# Substitutions in a nanobody designed against a DUF1902 domain-containing protein

The target was a DUF1902 domain-containing protein from Alphaproteobacteria.

Target sequence: MTTSMKAKIVNVKVERHATGMFVATSQELKGLLVAKHSMDDLYKAIPQAIMEMYAVCGEDVLVTPAENGSDFYQPWIAIPAEVAKRALEHA

Starting nanobody (VHH), numbered sequentially: EVQLVESGGRLVRTGGSLRLSCAASGRISNIFATGWFRQAPGKEREVVAAITRGDDSTWHADFVKGRFTISRDNAKNTVYLQMNSLKPEDTAVYYCAALRVDLESEYVEVYWGQGTQVTVSS

The predicted pose of the binder on its target:
């Protein structure tokens, strides 16, 4: 059986709530909830929150933003450490 | 698609310093990590240091701890390896490698440079 060489795409939706907080959620990663008073603080917190959600499931990932995000939706790339290792072995 | 070109390798004396460069060109969008590797004759390639593009987090192998430092200049699309307190056992061909994600296929792609020789004499 060939192991997948794929990354995971986590689409993050950002909303401004009535309290003035900015809140990030994701359909790909249900339970992801990050709330901050500024967009800058929110974007700094998202990669750590994604990593922690995967760690709870026993999965060690590297997280980075994709370069094709939009105003209200930002895709994030989660690369399982095992996938990164296997990609290097095929070189 | 992605080309990586290492430079800066040469002969140096024990205790000397050297900076290696890894310049990236081509389809460099969504490179998420770049690393330095080395391979001495008859040995397996080993990771030396790595840096992520997002938060500039770095990792260094224990055998280079405190002596080598990886860094990045985003304006030049170049990753560096500063090598201080060089020892004869650091003699190797040094390679850079980049990990890129193709967003359409979601596959992780690996690109390697051709390498640059570092030789540390007694």
């Amino acid at each position: 059986m060939t192991t997948s060489m794929k990354a995971k795409i986590v689409n993050v939706k950002v909303e401004r709530h009535a309290t003035g907080m900015f809140v990030a959620t994701s359909q790909e990663l249900k339970g992801l909830l990050v709330a901050k008073h500024s967009m800058d603080d929110l974007y700094k917190a998202i990669p750590q929150a994604i990593m922690e959600m995967y760690a709870v499931c026993g999965e060690d990932v590297l997280v980075t933003p994709a370069e094709n995000g939009s105003d209200f939706y930002q895709p994030w790339i989660a690369i399982p450490a095992e996938v990164a290792k296997r990609a290097l072995e095929h070189a | 698609e992605v080309q990586l070109v290492e430079s800066g390798g040469r002969l140096v004396r024990t205790g000397g310093s050297l900076r290696l460069s890894c310049a990236a060109s081509g389809r460099i969008s969504n490179i998420f990590a770049t690393g330095w590797f080395r391979q001495a004759p008859g040995k397996e390639r080993e990771v030396v240091a790595a840096i992520t593009r997002g938060d500039d987090s770095t990792w260094h192998a224990d055998f280079v701890k405190g002596r080598f430092t990886i860094s990045r200049d985003n304006a030049k699309n170049t990753v560096y390896l500063q090598m201080n307190s060089l020892k004869p056992e650091d003699t190797a061909v040094y390679y850079c490698a980049a990990l890129r994600v193709d967003l359409e296929s979601e596959y992780v792609e690996v690109y390697w440079g051709q390498g640059t020789q570092v030789t540390v004499s007694s």

All structures and binding effects were computed and would need to be confirmed by experiment.

## Trial 1

The binder received F to V at position 32 (CDR1), R to Y at position 53 (CDR2) and V to I at position 108 (CDR3), and predicted binding improved. V32 kept the contacts with target T64 and I79 and added target I77, while position 53 remained peripheral. I108 retained a backbone hydrogen bond to target M5, added one to target T3, and packed against target M5, K6, A7 and I79 instead of V83. No substitution could be credited alone, and all three entered the working design.

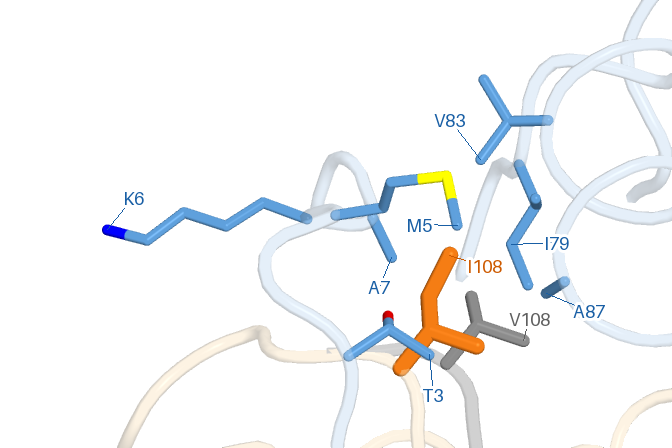
V to I at binder position 108, with the old side chain gray, the new one orange and target residues, including T3, M5 and I79, blue. Dashes in these pictures mark polar contacts in a single prediction; some don't hold up in repeat predictions, and the text doesn't count them.

## Trial 2

The variant with S to F at position 29 (CDR1) and Y to R at position 53 was predicted to be a stronger binder than the working design. The restored R53 hydrogen-bonded to target T64 and the backbone of target P65, whereas tyrosine had only grazed T64. F29 made less contact with target E67 than serine had. The new polar bonds offered a plausible explanation, although their effect was not isolated. Both substitutions were kept.

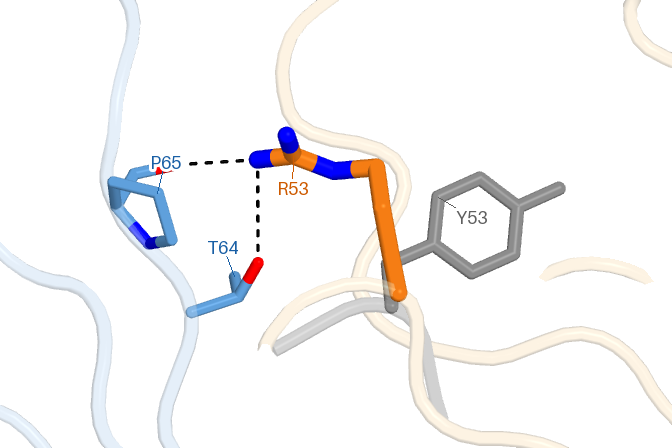
Y to R at binder position 53, with target T64 and P65.

## Trial 3

With I to E at position 108, the predicted interaction was greatly weakened. Binder I108 had lain against target M5, K6 and I79, with backbone bonds to target T3 and M5. The variant could not be placed reliably on the target, possibly because a charged carboxylate is costly to bury among largely nonpolar groups. I108 was retained.

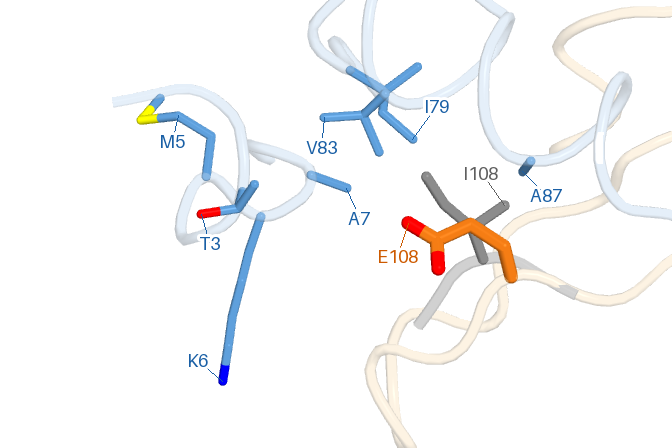
I to E at binder position 108, with target M5, K6, A7 and I79.

## Trial 4

Predicted binding deteriorated after Y to W at position 107 (CDR3). Both rings contacted target S4 and K6, but tryptophan exchanged target T2 for M5, and binder I108 lost a backbone hydrogen bond to target T3. The larger indole may have disturbed the alignment of CDR3 with the target's N-terminal segment. Y107 stayed.

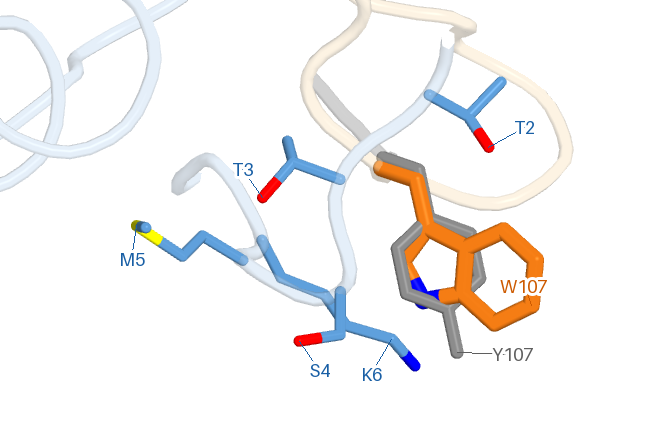
Y to W at binder position 107, with target T2 through K6.

## Trial 5

Set against the working design, the variant with A to L at position 33 (CDR1) and R to Y at position 53 was a stronger binder in the prediction. L33 lightly touched target L88 as well as L62, and binder V32 gained packing against target L62. Y53 gave up the hydrogen bonds to target T64 and P65. A better nonpolar fit may have outweighed that loss, though the contacts did not clearly explain the gain. Both substitutions were carried forward.

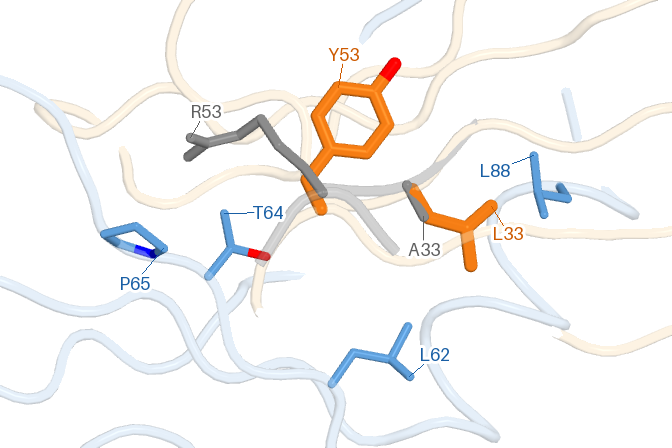
A to L at binder position 33 and R to Y at position 53, with target L62, T64, P65 and L88.

## Trial 6

With F to K at position 29, T to L at position 52 (CDR2) and Y to M at position 111 (CDR3), the predicted interaction was preserved at about the same strength. K29 had less contact with target E67, L52 met target L62 as threonine had, and M111 lost a marginal contact with target M1. Gains elsewhere, including a salt bridge from binder R27 to target E67, may have balanced lost packing on target T2 and K6. The working design was unchanged.

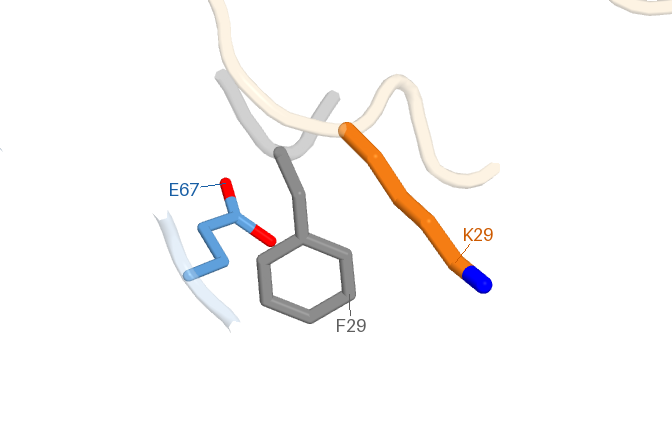
F to K at binder position 29, with target E67.

## Trial 7

After V to A at position 32 and V to I at position 101 (CDR3), computed binding deteriorated. V32 had covered the target strand residues L62, T64, I77 and I79, of which alanine reached only T64. I101 kept the same partners as valine, target A7, I77 and I79, while binder I108 lost contact with target I79. Reduced hydrophobic coverage at position 32 was a likely cause, but crowding by I101 could not be excluded. Neither substitution was kept.

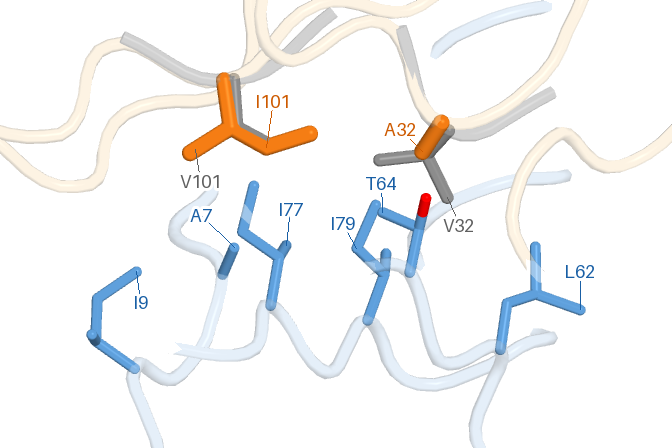
V to A at binder position 32 and V to I at position 101, with target A7, L62, T64, I77 and I79.

## Trial 8

The variant with L to I at position 99 and E to D at position 109, both in CDR3, was predicted to bind far more weakly than the working design. I99 kept contact with target A84 and added L88, but the shorter D109 no longer reached target T2. Binder Y107 also lost target T2, and I108 lost its backbone pairing with target T3. A loosened hold on the target's N-terminus may have contributed, despite a new salt bridge from binder E106 to target K6. Both substitutions were dropped.

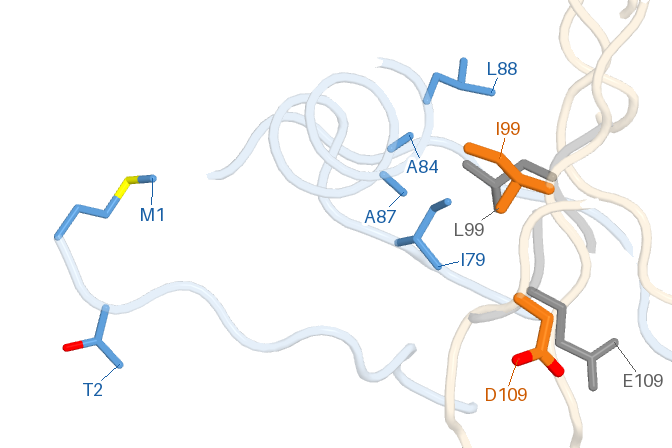
L to I at binder position 99 and E to D at position 109, with target T2, A84 and L88.

## Trial 9

With L to Q at position 103 and V to L at position 110, both in CDR3, the modelled interaction was weakened. L103 had packed against target A66, E67 and I77, whereas the polar glutamine made only glancing contacts. L110 kept target A91 but lost target A87 and the backbone bond to target M1. Either substitution could have accounted for the decline, and neither was adopted.

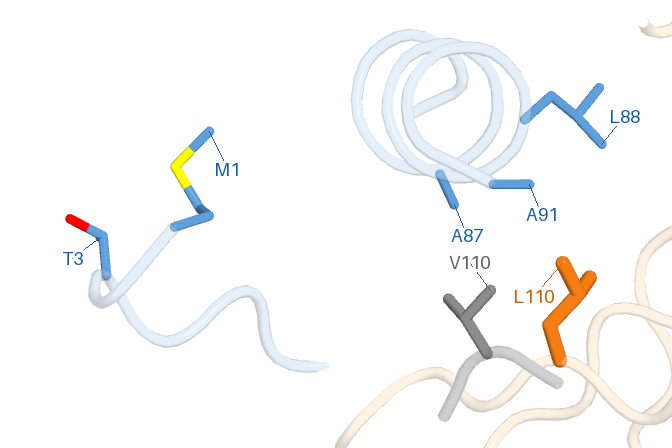
V to L at binder position 110, with target M1, A87 and A91.

## Trial 10

Following S to T at position 105 (CDR3) and V to G at position 110, predicted binding deteriorated. Position 105 only brushed target K6 in either form. G110 preserved the backbone bond to target M1 but had no side chain to lay against target A87 and A91, suggesting that valine's packing at the end of this helix mattered. The working design was retained.

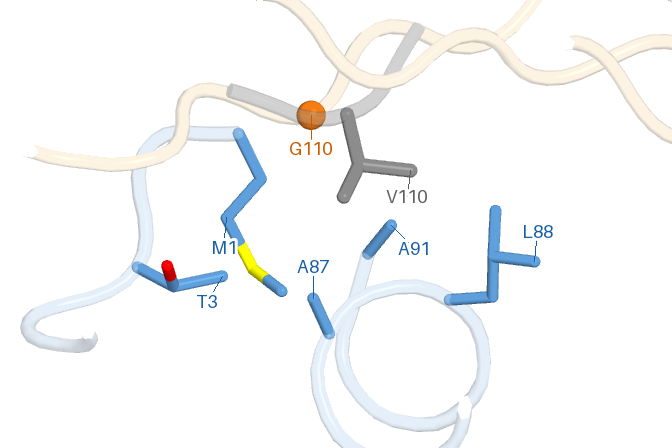
V to G at binder position 110, with target M1, A87 and A91.

## Trial 11

The variant with N to L at position 30 (CDR1) and G to T at position 54 (CDR2) was computed to be a far weaker binder than the working design. It yielded no dependable binding geometry, so only the old contacts could be interpreted. N30 had hydrogen-bonded to target E67, which a leucine side chain cannot do. G54 had lain close to target V63, T64 and P65, where threonine may not have fitted. Both substitutions were discarded.

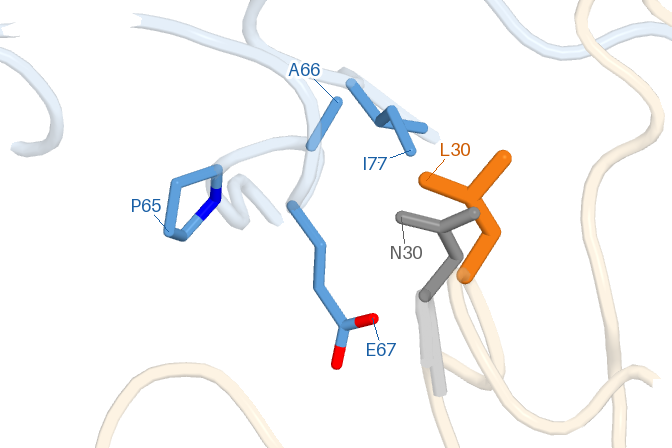
N to L at binder position 30, with target P65, A66, E67 and I77.

## Trial 12

With F to V at position 29, G to W at position 54 and S to M at position 105, the predicted interaction was severely weakened. The binder's placement was again uncertain. F29 had rested against target E67, while G54 and S105 had made only faint contacts. As in trial 11, a side chain at position 54 may have crowded target V63 to P65 or restricted the loop, but the substitutions were not tested separately. None was kept.

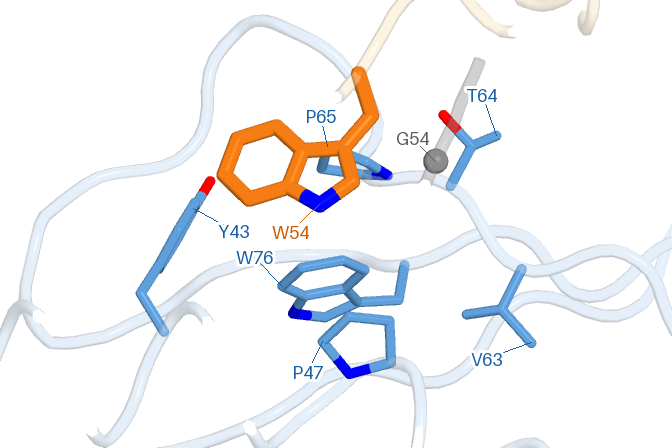
G to W at binder position 54, with target P47, V63, T64 and P65.

## Trial 13

Predicted binding deteriorated after G to L at position 54 and I to L at position 108. L54 found packing against target P47 and V63, so a side chain could be accommodated there. L108 reached the helical target residues V83 and A87 but lost the backbone bonds to target T3. Binder T52, E106 and Y107 also lost packing on target L62, K6 and T2, respectively. The new contacts apparently did not compensate, and the working design stood.

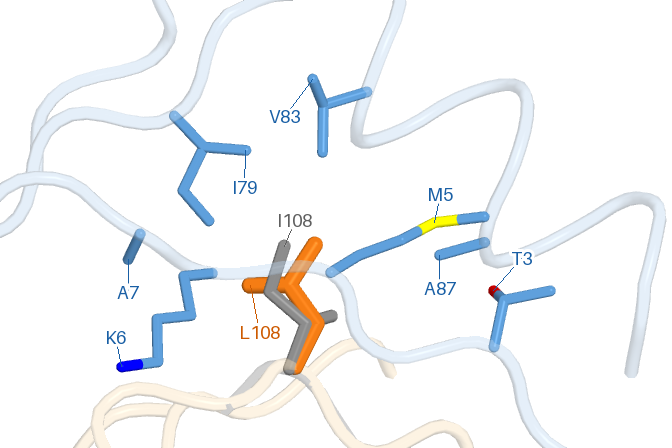
I to L at binder position 108, with target T3, M5, V83 and A87.

## Trial 14

The variant with L to F at position 99 was predicted to be a stronger binder than the working design. Leucine had contacted target A84, whereas phenylalanine spread across target A87, L88 and A91, a nonpolar surface that probably suited a broad ring. The binder also shifted: R27 formed a salt bridge with target E67, F29 reached target P65, and N30 traded some contacts with target E67 for backbone pairing with target P65. This single substitution produced the gain, perhaps partly through the repositioning, and it was carried forward.

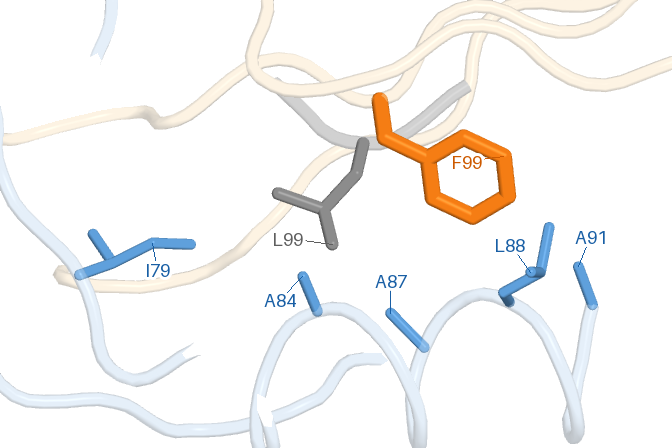
L to F at binder position 99, with target A84, A87, L88 and A91.

## Trial 15

With F to N at position 99 and I to V at position 108, the computed interaction was greatly weakened. N99 hydrogen-bonded to the backbone of target A84 but lacked the ring's packing. In the shifted arrangement, I108 had covered target V83, A84 and A87, whereas valine met target M5 and A87. Binder framework residues F37 and V47 also lost target A91 and L88, respectively. Poorer hydrophobic coverage of the helix was the probable cause, and neither substitution was retained.

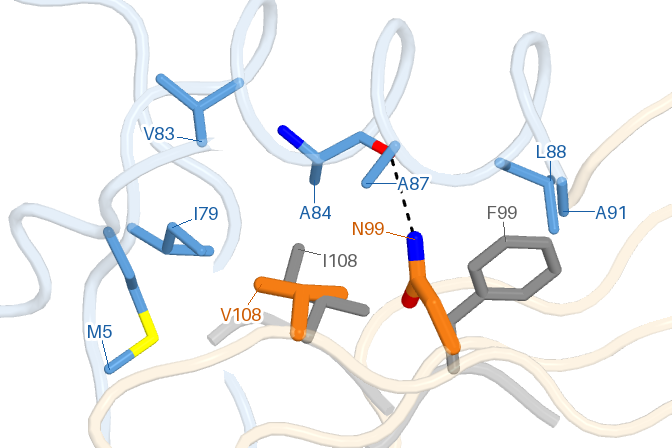
F to N at binder position 99 and I to V at position 108, with target V83, A84, A87, L88 and A91.

## Trial 16

After F to D at position 29, predicted binding deteriorated sharply. F29 had lain along target P65, A66 and E67, but aspartate contacted only E67, possibly with repulsion between the carboxylates. The binder moved, losing the R27 salt bridge to target E67 and the backbone bonds from N30 to target P65 and from I31 to target T64. F29 was retained.

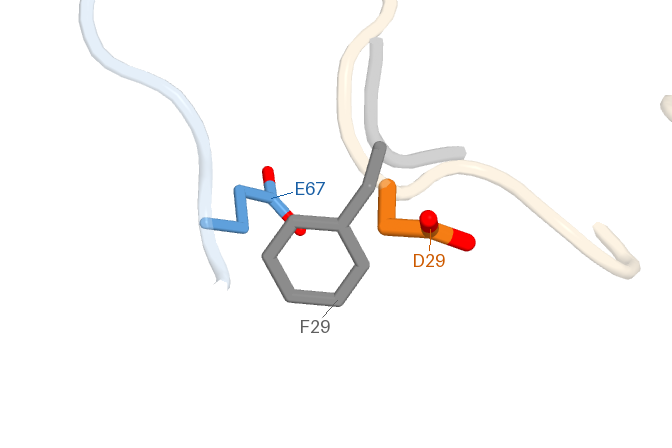
F to D at binder position 29, with target E67 and the old binder superimposed on the new pose.

## Final design and target preferences

The best design overall came from trial 14 and was predicted to bind far better than the starting nanobody, from which it differed by carrying F29, V32, L33, Y53, F99 and I108.

Final sequence: EVQLVESGGRLVRTGGSLRLSCAASGRIFNIVLTGWFRQAPGKEREVVAAITYGDDSTWHADFVKGRFTISRDNAKNTVYLQMNSLKPEDTAVYYCAAFRVDLESEYIEVYWGQGTQVTVSS

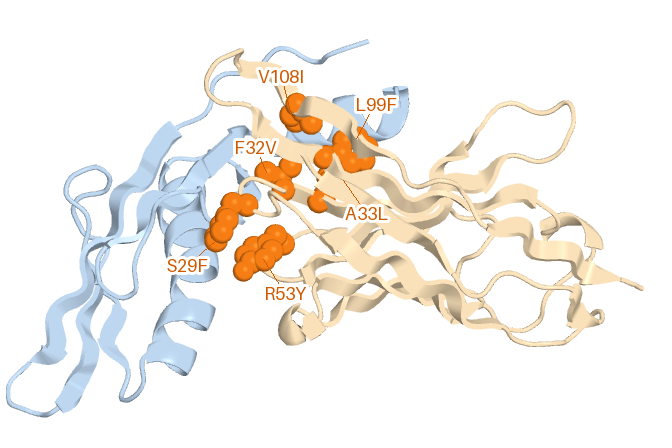
The final complex, with the target pale blue, the binder pale orange and side chains that differ from the start as orange spheres.

The predictions favored hydrophobic coverage of two target surfaces. The helical face from target V83 to L88, with the adjoining A91, was best served by an aromatic F99 and an aliphatic I108, supported by binder framework residues F37, V47 and W112. The strand surface around target I77 and I79 suited the aliphatic binder residues V32, V101 and L103.

Along target V63 to E67, the favored binder combined packing by F29 with hydrogen bonds from N30, I31 and G54 and salt bridges from R27 and R100. Both R and Y at position 53 appeared in improved variants, leaving that preference unresolved.

Single substitutions argued against acidic residues at binder positions 29 and 108 and against tryptophan at 107. Less conclusively, because the substitutions came in combination, the predictions also disfavored shrinking V32 or V110, making position 99 or 103 polar, and replacing N30 or G54.